User: What is the target?

Model: It is a bacterial protein containing a DeoR-type helix-turn-helix domain, a fold commonly used to bind DNA.

User: Here are the sequences, with an antibody Fv as the binder.

Target: MNTTDRRMEIINILLVRRRTTARELAEEFGVTTRTIRNDIQALSPGYPIYTQQGGAGGIFIGEDYKPYINTLSSDELDTLCEIYRQAEGTHKKILLQILNKYGPDKLEV

Starting Fv: VH: EVQLVESGGDLVKPGGSLKLSCAASRFTFDQYAMSWVRQTPDKRLEWVATIDTDEGDIYYPDSVKGRFTISRDNAKNTLYLQMSSLRSEDTAMYYCAREYIDYIEYWGQGTSVTVSS VL: DVVMTQTPLSLPVSLGDQASISCRSSQSLVDIDGENSLHWYLQKPGQSPKVLMYKVSNRFSGVSDRFSGSGSGTDFTLKISRVEAEDLGVYFCSQLVGNPLTFGAGTKLELK

Co-folded model of the target and the binder:
């Protein structure tokens, strides 16, 4: 995976997980934390990335940064909500992530 | 134990070029970032270059950027430093190093480079 | 660039003394994971440097428990509870909270 693709995937990971660490990213991408730290430094001017200290610390993206919010059509939203209500286990978890990423800001299901 | 053996240090004139090599053994070379760190005659340590596990992720300080090229051959377990446009301030003992996270975990024995008229 | 300032530059001791070496950084060394990027190396006479401590207080494999490290943010200390002959040499601190990786100028631990 090239540098540009890796950096875009870091943003996608943050949009889904809201929090990660340099160690976790390094393991997932098969690079060292030196490379991840450089990636975060390069991304910071263009994205609301911040870090926190301590045991609950790590790399975060701003809670209000939702670039894909409200991008589902009415039919897409209705269909995904129906599938979500019937889903179980891992499928229900992933469907909720999709709805949170692309659906309305305060979606109630 | 990790073994790092540098070679290729020499006396060169200003403006000259030199290629250093580091033979690595007793660890899985392709799983580690590798660095060059130099020690100047006043005994100060200065980081020179780092290359990650693949050849696409390379870092230099401003003092050597554009003049030095770090590379690695994972099939030969060898780290390289191609130096060009050498200056007197590049005179130093050059150490091959295995980087871990944010520190230098293992250091080689060094190879001496002298840049003098 | 993060400047690392070590004090003292020379530390004469007698064997058995306690020794204390300071490292101060020009900016916080707390990294993106919330840990302090402060490490210590020892270069014995005629040898290359070797890592001694990492992340402030963690001893590298084979390092005596006579060594302890402390501090956070910008002020850090390395202590040796009872100096032995094998402890003599130059101690360097380092950081990589951001590029470039930088070192202190060193503290020479030597006999009086």
């Amino acid at each position: 995976m090239n540098t540009t693709d890796r950096r875009m995937e870091i943003i996608n990971i943050l949009l889904v997980r809201r929090r990660t660490t340099a160690r976790e990213l390094a393991e997932e991408f098969g690079v060292t934390t030196r490379t991840i730290r450089n990636d975060i430094q390069a991304l910071s001017p263009g994205y609301p990335i911040y870090t926190q200290q301590g045991g609950a610390g790590g790399i975060f993206i701003g809670e209000d940064y939702k670039p894909y919010i409200n991008t589902l059509s009415s039919d897409e939203l209705d269909t995904l909500c129906e599938i979500y209500r019937q889903a179980e286990g891992t499928h229900k978890k992933i469907l909720l992530q999709i709805l949170n990423k692309y659906g309305p800001d305060k979606l109630e299901v | 134990e990790v073994q790092l053996v540098e070679s290729g240090g020499d006396l060169v004139k200003p403006g000259g070029s030199l290629k250093l090599s580091c033979a690595a053994s007793r660890f899985t070379f392709d799983q580690y970032a590798m660095s060059w760190v130099r020690q100047t005659p006043d005994k100060r340590l200065e980081w020179v270059a780092t290359i990650d596990t693949d050849e696409g992720d390379i870092y230099y300080p401003d003092s050597v950027k554009g003049r030095f090229t770090i590379s690695r051959d994972n099939a030969k377990n060898t780290l390289y430093l191609q130096m060009s446009s050498l200056r007197s301030e590049d005179t130093a003992m050059y150490y091959c190093a295995r980087e871990y996270i944010d520190y230098i975990e293992y250091w080689g024995q060094g190879t001496s480079v002298t840049v003098s008229s | 660039d993060v400047v690392m300032t070590q004090t003292p530059l020379s530390l004469p001791v007698s064997l058995g003394d306690q020794a204390s070496i300071s490292c101060r950084s020009s900016q916080s060394l707390v990294d993106i994971d919330g840990e302090n990027s402060l490490h210590w190396y020892l270069q014995k006479p005629g040898q290359s440097p070797k890592v001694l401590m990492y992340k402030v207080s963690n001893r590298f494999s084979g390092v005596s428990d006579r060594f302890s490290g402390s501090g956070s943010g910008t002020d850090f200390t390395l202590k040796i509870s009872r100096v032995e002959a094998e402890d003599l040499g130059v101690y360097f601190c380092s950081q990589l909270v951001g590029n470039p990786l930088t070192f202190g100028a060193g503290t020479k631990l030597e006999l009086k």

Where is the site?

Model: It centres on the target helix carrying T33, R34, T35, R37 and N38, and the loop from G30 to T32 before it. Around these lie R6, the stretch from T21 to E27, and the strands and loop from Q52 to I59. All structures and binding outcomes here are computed, not measured. Numbering runs sequentially along each chain, without an antibody scheme. Binder residues are marked VH or VL, and the parent sequence means the best design so far.

User: The first step changes A to L at VH position 33 and V to Y at VL position 30. What happens?

Model: The pair is predicted to impair binding. In the parent, VH A33 only grazes target T32 and VL V30 rests against target Q53. The variant has no reliable pose, so crowding by either larger side chain is only a guess.

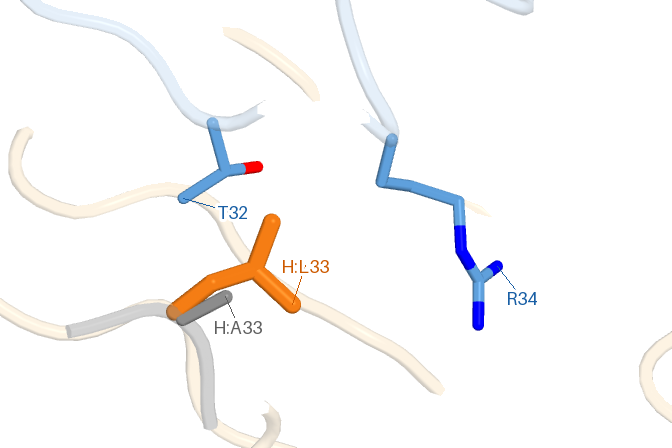
A to L at VH position 33, overlaid on the parent's pose near target T32 and R34, with the old side chain gray, the new one orange and target residues blue. Dashes in these pictures mark polar contacts in a single prediction; the description keeps to bonds found in a majority of the models.

User: What about D to S at VH position 52 with L to F at VL position 96?

Model: These mutations are predicted to impair binding, and the model cannot place the variant with confidence. VH D52, in CDR-H2, normally lies against target V31 and T32 and hydrogen bonds to T35 and to the side chain and backbone of T32. VL L96, in CDR-L3, packs against target R34. Either change could be responsible.

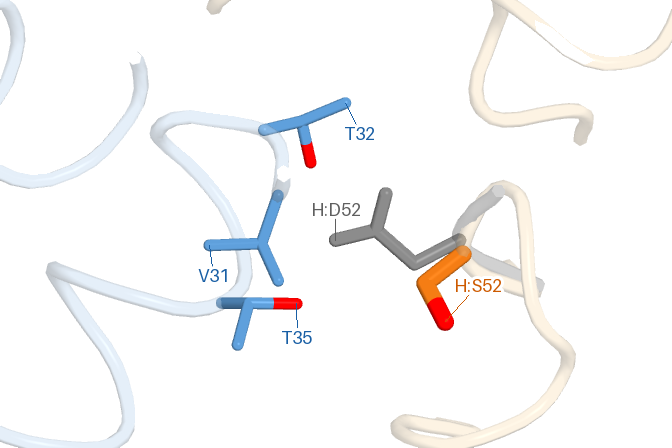
D to S at VH position 52, overlaid on the parent's pose beside target V31, T32 and T35.

User: And I to Q at VH position 101 with N to D at VL position 99?

Model: This step is predicted to improve binding, so both mutations enter the parent sequence. VL N99 hydrogen bonds to target R34, whereas the negatively charged VL D99 forms a salt bridge with it and a hydrogen bond to N38. VH I101 brushes target R23 and T33, and VH Q101 makes no consistent contact here, though neighbouring VH D102 gains a hydrogen bond to T33. Charge pairing is a plausible cause, but neither mutation is tested alone.

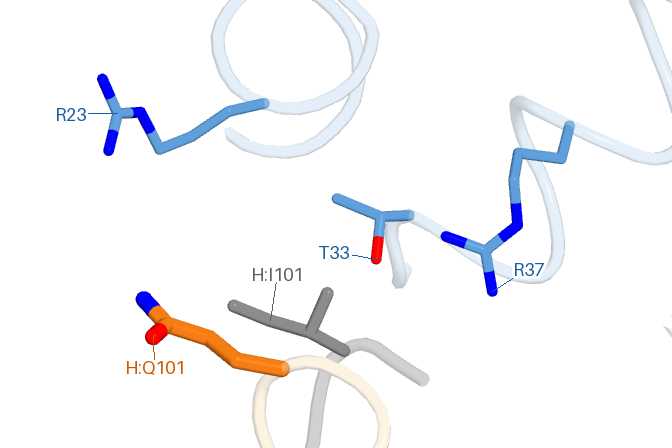
I to Q at VH position 101, with target R23, T33 and R37.

User: What if VH takes D to G at position 57 and D to Y at position 102?

Model: The combination is predicted to impair binding. VH D57 has a salt bridge to target R6, a hydrogen bond to T3 and packing against T35; glycine keeps only a faint touch on T35. VH D102 trades its hydrogen bond to target T33 and salt bridge to R37 for tyrosine packing against both. Losing two acids probably suits this arginine-rich surface poorly.

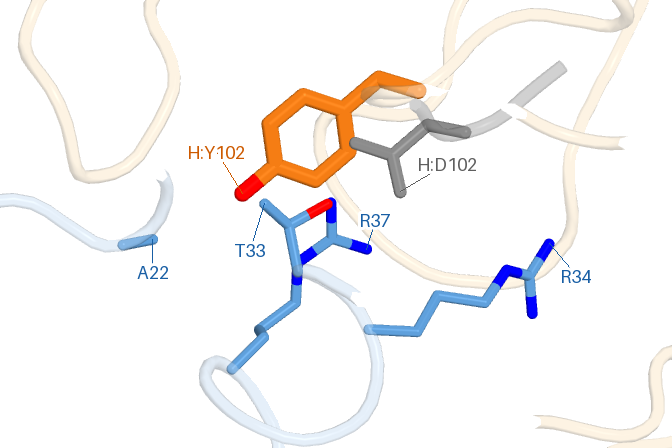
D to Y at VH position 102, with target A22, T33, R34 and R37.

User: How does L to W at VL position 96 fare?

Model: Tryptophan there is predicted to impair binding. It still lies against target R34, but the position's backbone hydrogen bond to R37 disappears, as does the packing of framework residue VH W47 against R34. The bulky ring seems to disturb the arrangement around that arginine.

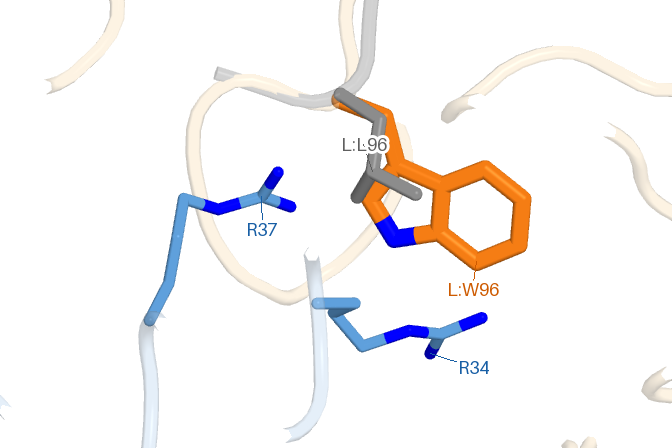
L to W at VL position 96, with target R34 and R37.

User: And D to L at VH position 52?

Model: This mutation is predicted to impair binding severely, and no dependable pose emerges. Leucine is roughly the size of aspartate, but its side chain cannot accept hydrogen bonds from target T32 and T35. With nothing else changed, the result suggests that this polar network anchors the interface.

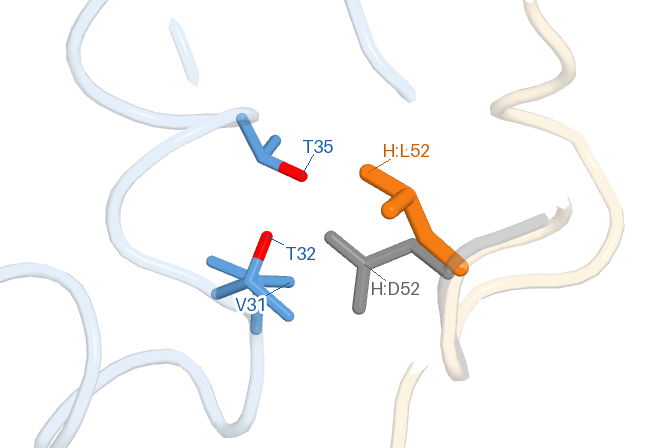
D to L at VH position 52, with target V31, T32 and T35.

User: What does I to T at VL position 32 do?

Model: Predicted binding is essentially unchanged, and the parent stays. VL I32, in CDR-L1, packs against target R37, I40, T51 and I59. Threonine keeps only T51, while VH E99 gains packing against target R34. The isoleucine's hydrophobic contacts appear to be dispensable.

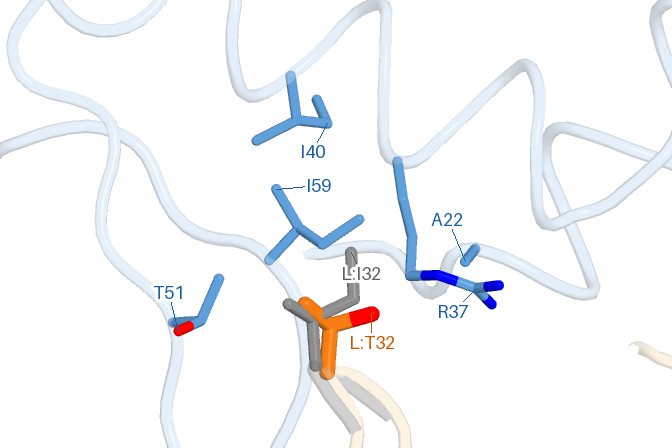
I to T at VL position 32, with target A22, R37, I40, T51 and I59.

User: Suppose VH has D to L at position 57 with D to Y at position 102?

Model: Together they are predicted to impair binding. VH L57 preserves packing against target T35 but loses the polar links to T3 and R6. VH Y102 rests on target T33 without the aspartate's hydrogen bond or its salt bridge to R37, although VL D99 now pairs with R37. Both steps that alter VH position 57 include this tyrosine, so their effects cannot be separated.

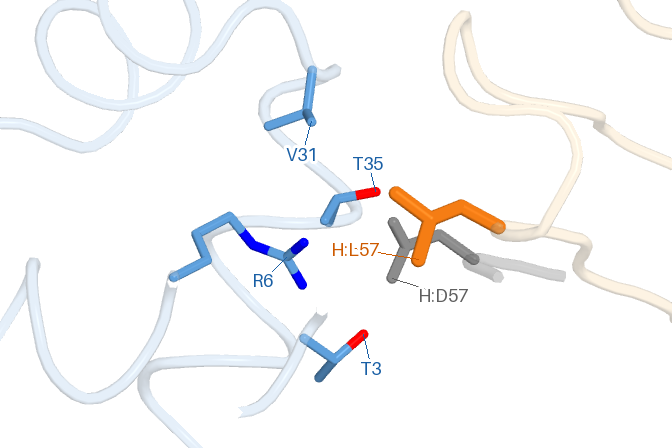
D to L at VH position 57, with target T3, R6, V31 and T35.

User: How about Y to Q at VH position 59 with L to D at VL position 101?

Model: The two are predicted to impair binding. VH Y59 packs against target R34 and N38 and hydrogen bonds to T35; glutamine contacts only R34, by packing and a hydrogen bond. VL position 101 goes from skimming R34 to a salt bridge with it. However, R34 loses its packing with VH W47 and VL L96 and its hydrogen bond with VH T50. An extra charge pair apparently does not make up for those losses.

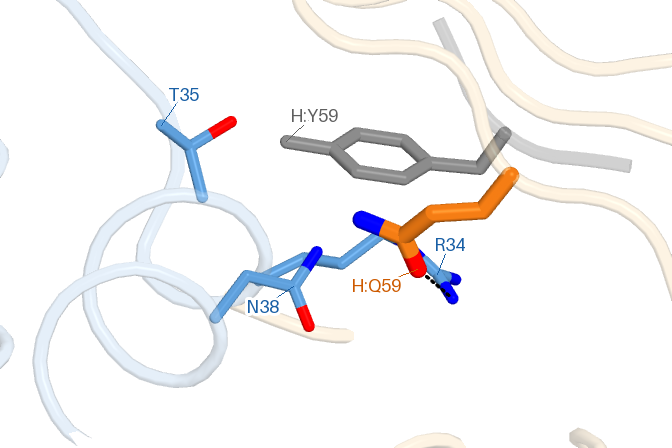
Y to Q at VH position 59, with target R34, T35 and N38.

User: What happens with E to Q at VH position 99?

Model: Removing that charge is predicted to impair binding. VH E99, in CDR-H3, forms a salt bridge with target R34, while glutamine merely sits against T32. The hydrogen bonds from VH T50 to R34 and from VH D52 to the T32 side chain also go, despite new contacts of VH Y100 with target E27 and VH Y59 with T35. Since the two side chains are so alike in shape, the charge probably helps hold this region in place.

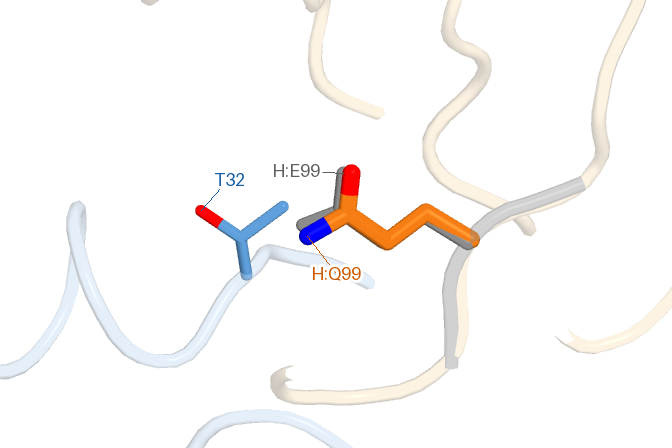
E to Q at VH position 99, with the parent overlaid on the new pose beside target T32.

User: And in VL, D to T at position 31 with I to D at position 32?

Model: This pair is predicted to improve binding, and both mutations are carried forward. VL D31 has no persistent contact in the parent, but VL T31 and VL G34 now make backbone-to-backbone hydrogen bonds with target G54. VL D32 leaves the isoleucine's patch, packs against target T21 and G58, and hydrogen bonds to the A22 backbone, while its own backbone bonds to Q53 and G58. VL D33 exchanges its bond to A22 for a salt bridge with R23.

There are costs: VH D102 loses target T33 and R37, and VH D57 comes near the like-charged target D39. The loop's new hydrogen bonds seem to outweigh these.

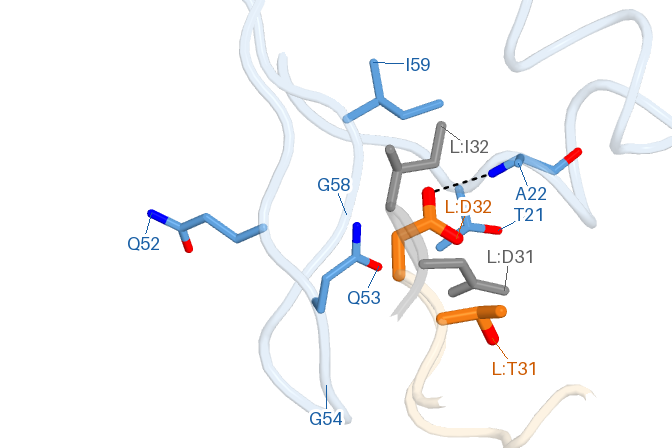
I to D at VL position 32 and D to T at VL position 31, with target T21, A22, Q52, Q53, G54, G58 and I59.

User: What about D to L at VH position 52 with G to S at VL position 34?

Model: This step is predicted to impair binding greatly and yields no trustworthy pose. In the parent, VH D52 bonds to target T32 and T35, and VL G34 to the G54 backbone. The leucine alone has a similarly large effect in an earlier step, so little can be inferred about the serine.

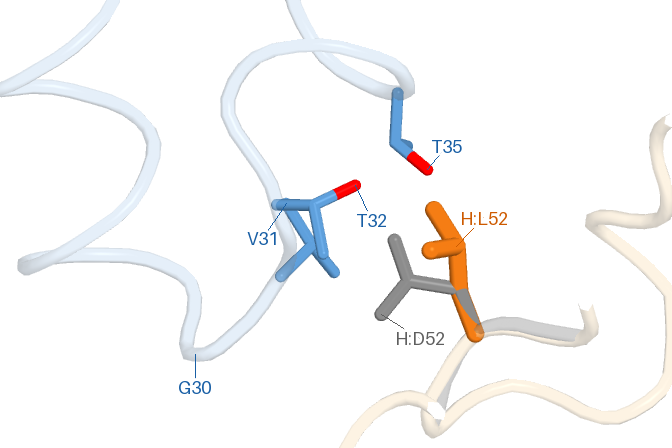
D to L at VH position 52, overlaid on the parent's pose near target G30, V31, T32 and T35.

User: And in VL, V to Y at position 30 with D to S at position 32?

Model: These changes are predicted to impair binding. VL Y30 packs against target Q53, which valine only approaches. VL S32 moves to target T51 and I59, giving up the aspartate's bonds to A22, Q53 and G58. VL T31 loses target G54, and VL D33 returns from R23 to A22. Although VH D102 regains R37, the loop's reversion may explain the decline.

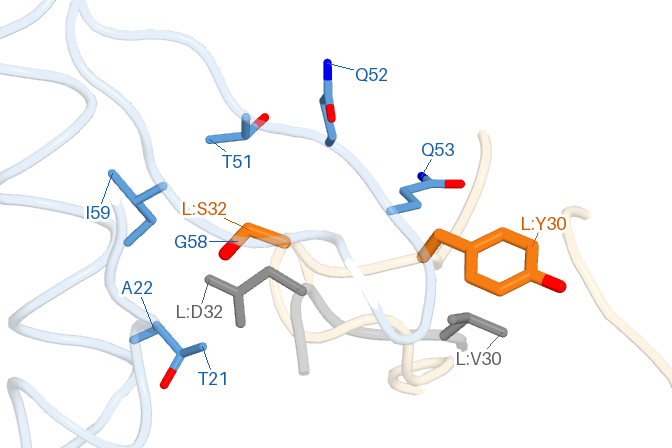
D to S at VL position 32 and V to Y at VL position 30, with target T21, A22, T51, Q52, Q53, G58 and I59.

User: How does D to S at VH position 52 fare with D to Q at VL position 32?

Model: The combination is predicted to impair binding sharply, leaving the pose uncertain. It removes two hydrogen-bonding aspartates, one at target T32 and T35, the other at A22, Q53 and G58. Both replacements are polar but uncharged, and their shares of the loss are unknown.

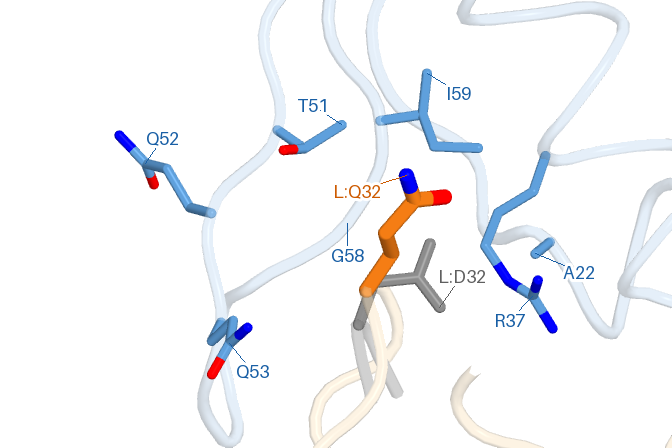
D to Q at VL position 32, with target A22, R37, T51, Q52, Q53, G58 and I59.

User: What about D to Y at VL position 32?

Model: The tyrosine is predicted to impair binding. It covers target R37, I40, T51 and I59, as isoleucine does, and VH D102 recovers its salt bridge to R37. But the aspartate's hydrogen bonds vanish, along with the loop's backbone bonds to target G54 and the VL D33 salt bridge to R23. This single mutation suggests that aspartate supports the whole loop's arrangement.

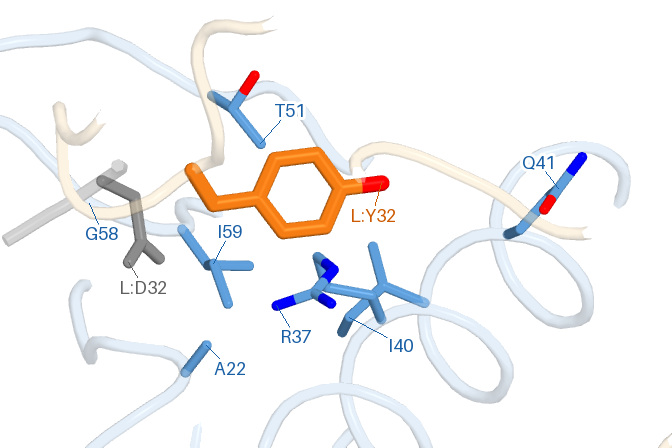
D to Y at VL position 32, with target A22, R37, I40, Q41, T51, G58 and I59.

User: And L to G at VL position 96?

Model: Glycine is predicted to improve binding substantially and joins the parent sequence. It gives up packing against target R34 but keeps the backbone hydrogen bond to R37. Elsewhere, VH D54 gains contacts with target N2 and T3, and VH Y100 hydrogen bonds to E27, while VH T50 stops packing against R34 and VH T53 loses its bond to G30. Given the tryptophan result, less bulk may let the Fv settle better, though the local contacts alone do not explain so large a gain.

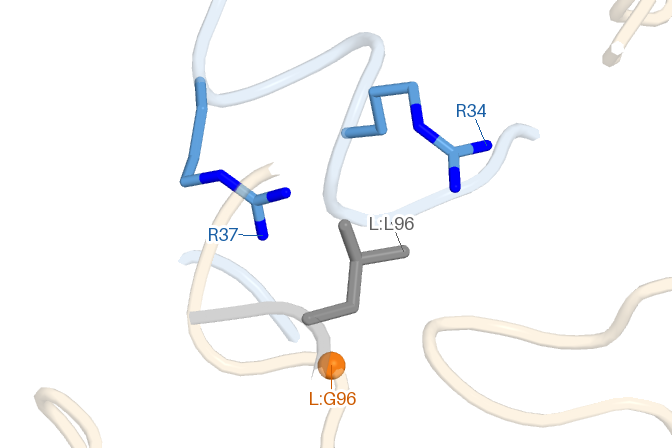
L to G at VL position 96, with target R34 and R37.

User: Which design is best overall?

Model: The one from that last step, which is predicted to bind far better than the start and has a confidently modelled interface. It carries I to Q at VH position 101 and, in VL, D to T at 31, I to D at 32, L to G at 96 and N to D at 99.

Final Fv: VH: EVQLVESGGDLVKPGGSLKLSCAASRFTFDQYAMSWVRQTPDKRLEWVATIDTDEGDIYYPDSVKGRFTISRDNAKNTLYLQMSSLRSEDTAMYYCAREYQDYIEYWGQGTSVTVSS VL: DVVMTQTPLSLPVSLGDQASISCRSSQSLVTDDGENSLHWYLQKPGQSPKVLMYKVSNRFSGVSDRFSGSGSGTDFTLKISRVEAEDLGVYFCSQGVGDPLTFGAGTKLELK

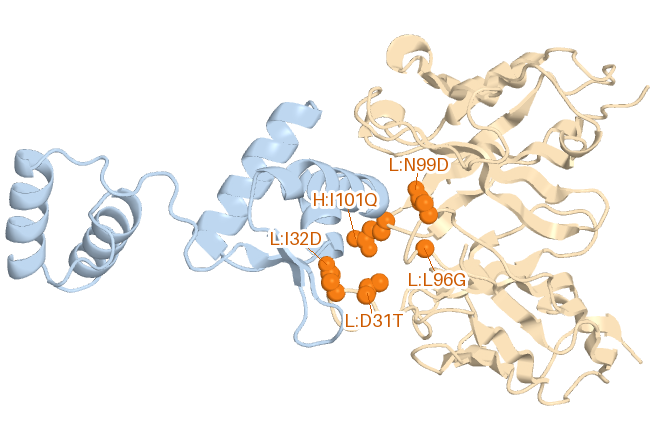
The final complex, with the target pale blue, the binder pale orange and side chains that differ from the start as orange spheres.

User: So what does this target want from a binder?

Model: The predictions favor well-placed acids and hydrogen bonds. Single mutations support aspartate at VH 52 for target T32 and T35, glutamate at VH 99 for R34, aspartate at VL 32 for the surface around A22 and G58, and glycine at VL 96 beside R34 and R37.

Evidence from paired mutations is less direct, but favors aspartate at VL 99 for target R34 and R37, aspartate at VH 57 for R6, and tyrosine at VH 59 along the helix. In the final model, VH Q101 also hydrogen bonds to target R23, E27 and T33, while VH D102 and VL D33 pair with R23.

The predictions argue against bulk at VL 96, neutralizing the key acids, trading the CDR-L1 hydrogen bonds for hydrophobic packing, and adding a salt bridge to target R34 at the expense of the contacts already around it.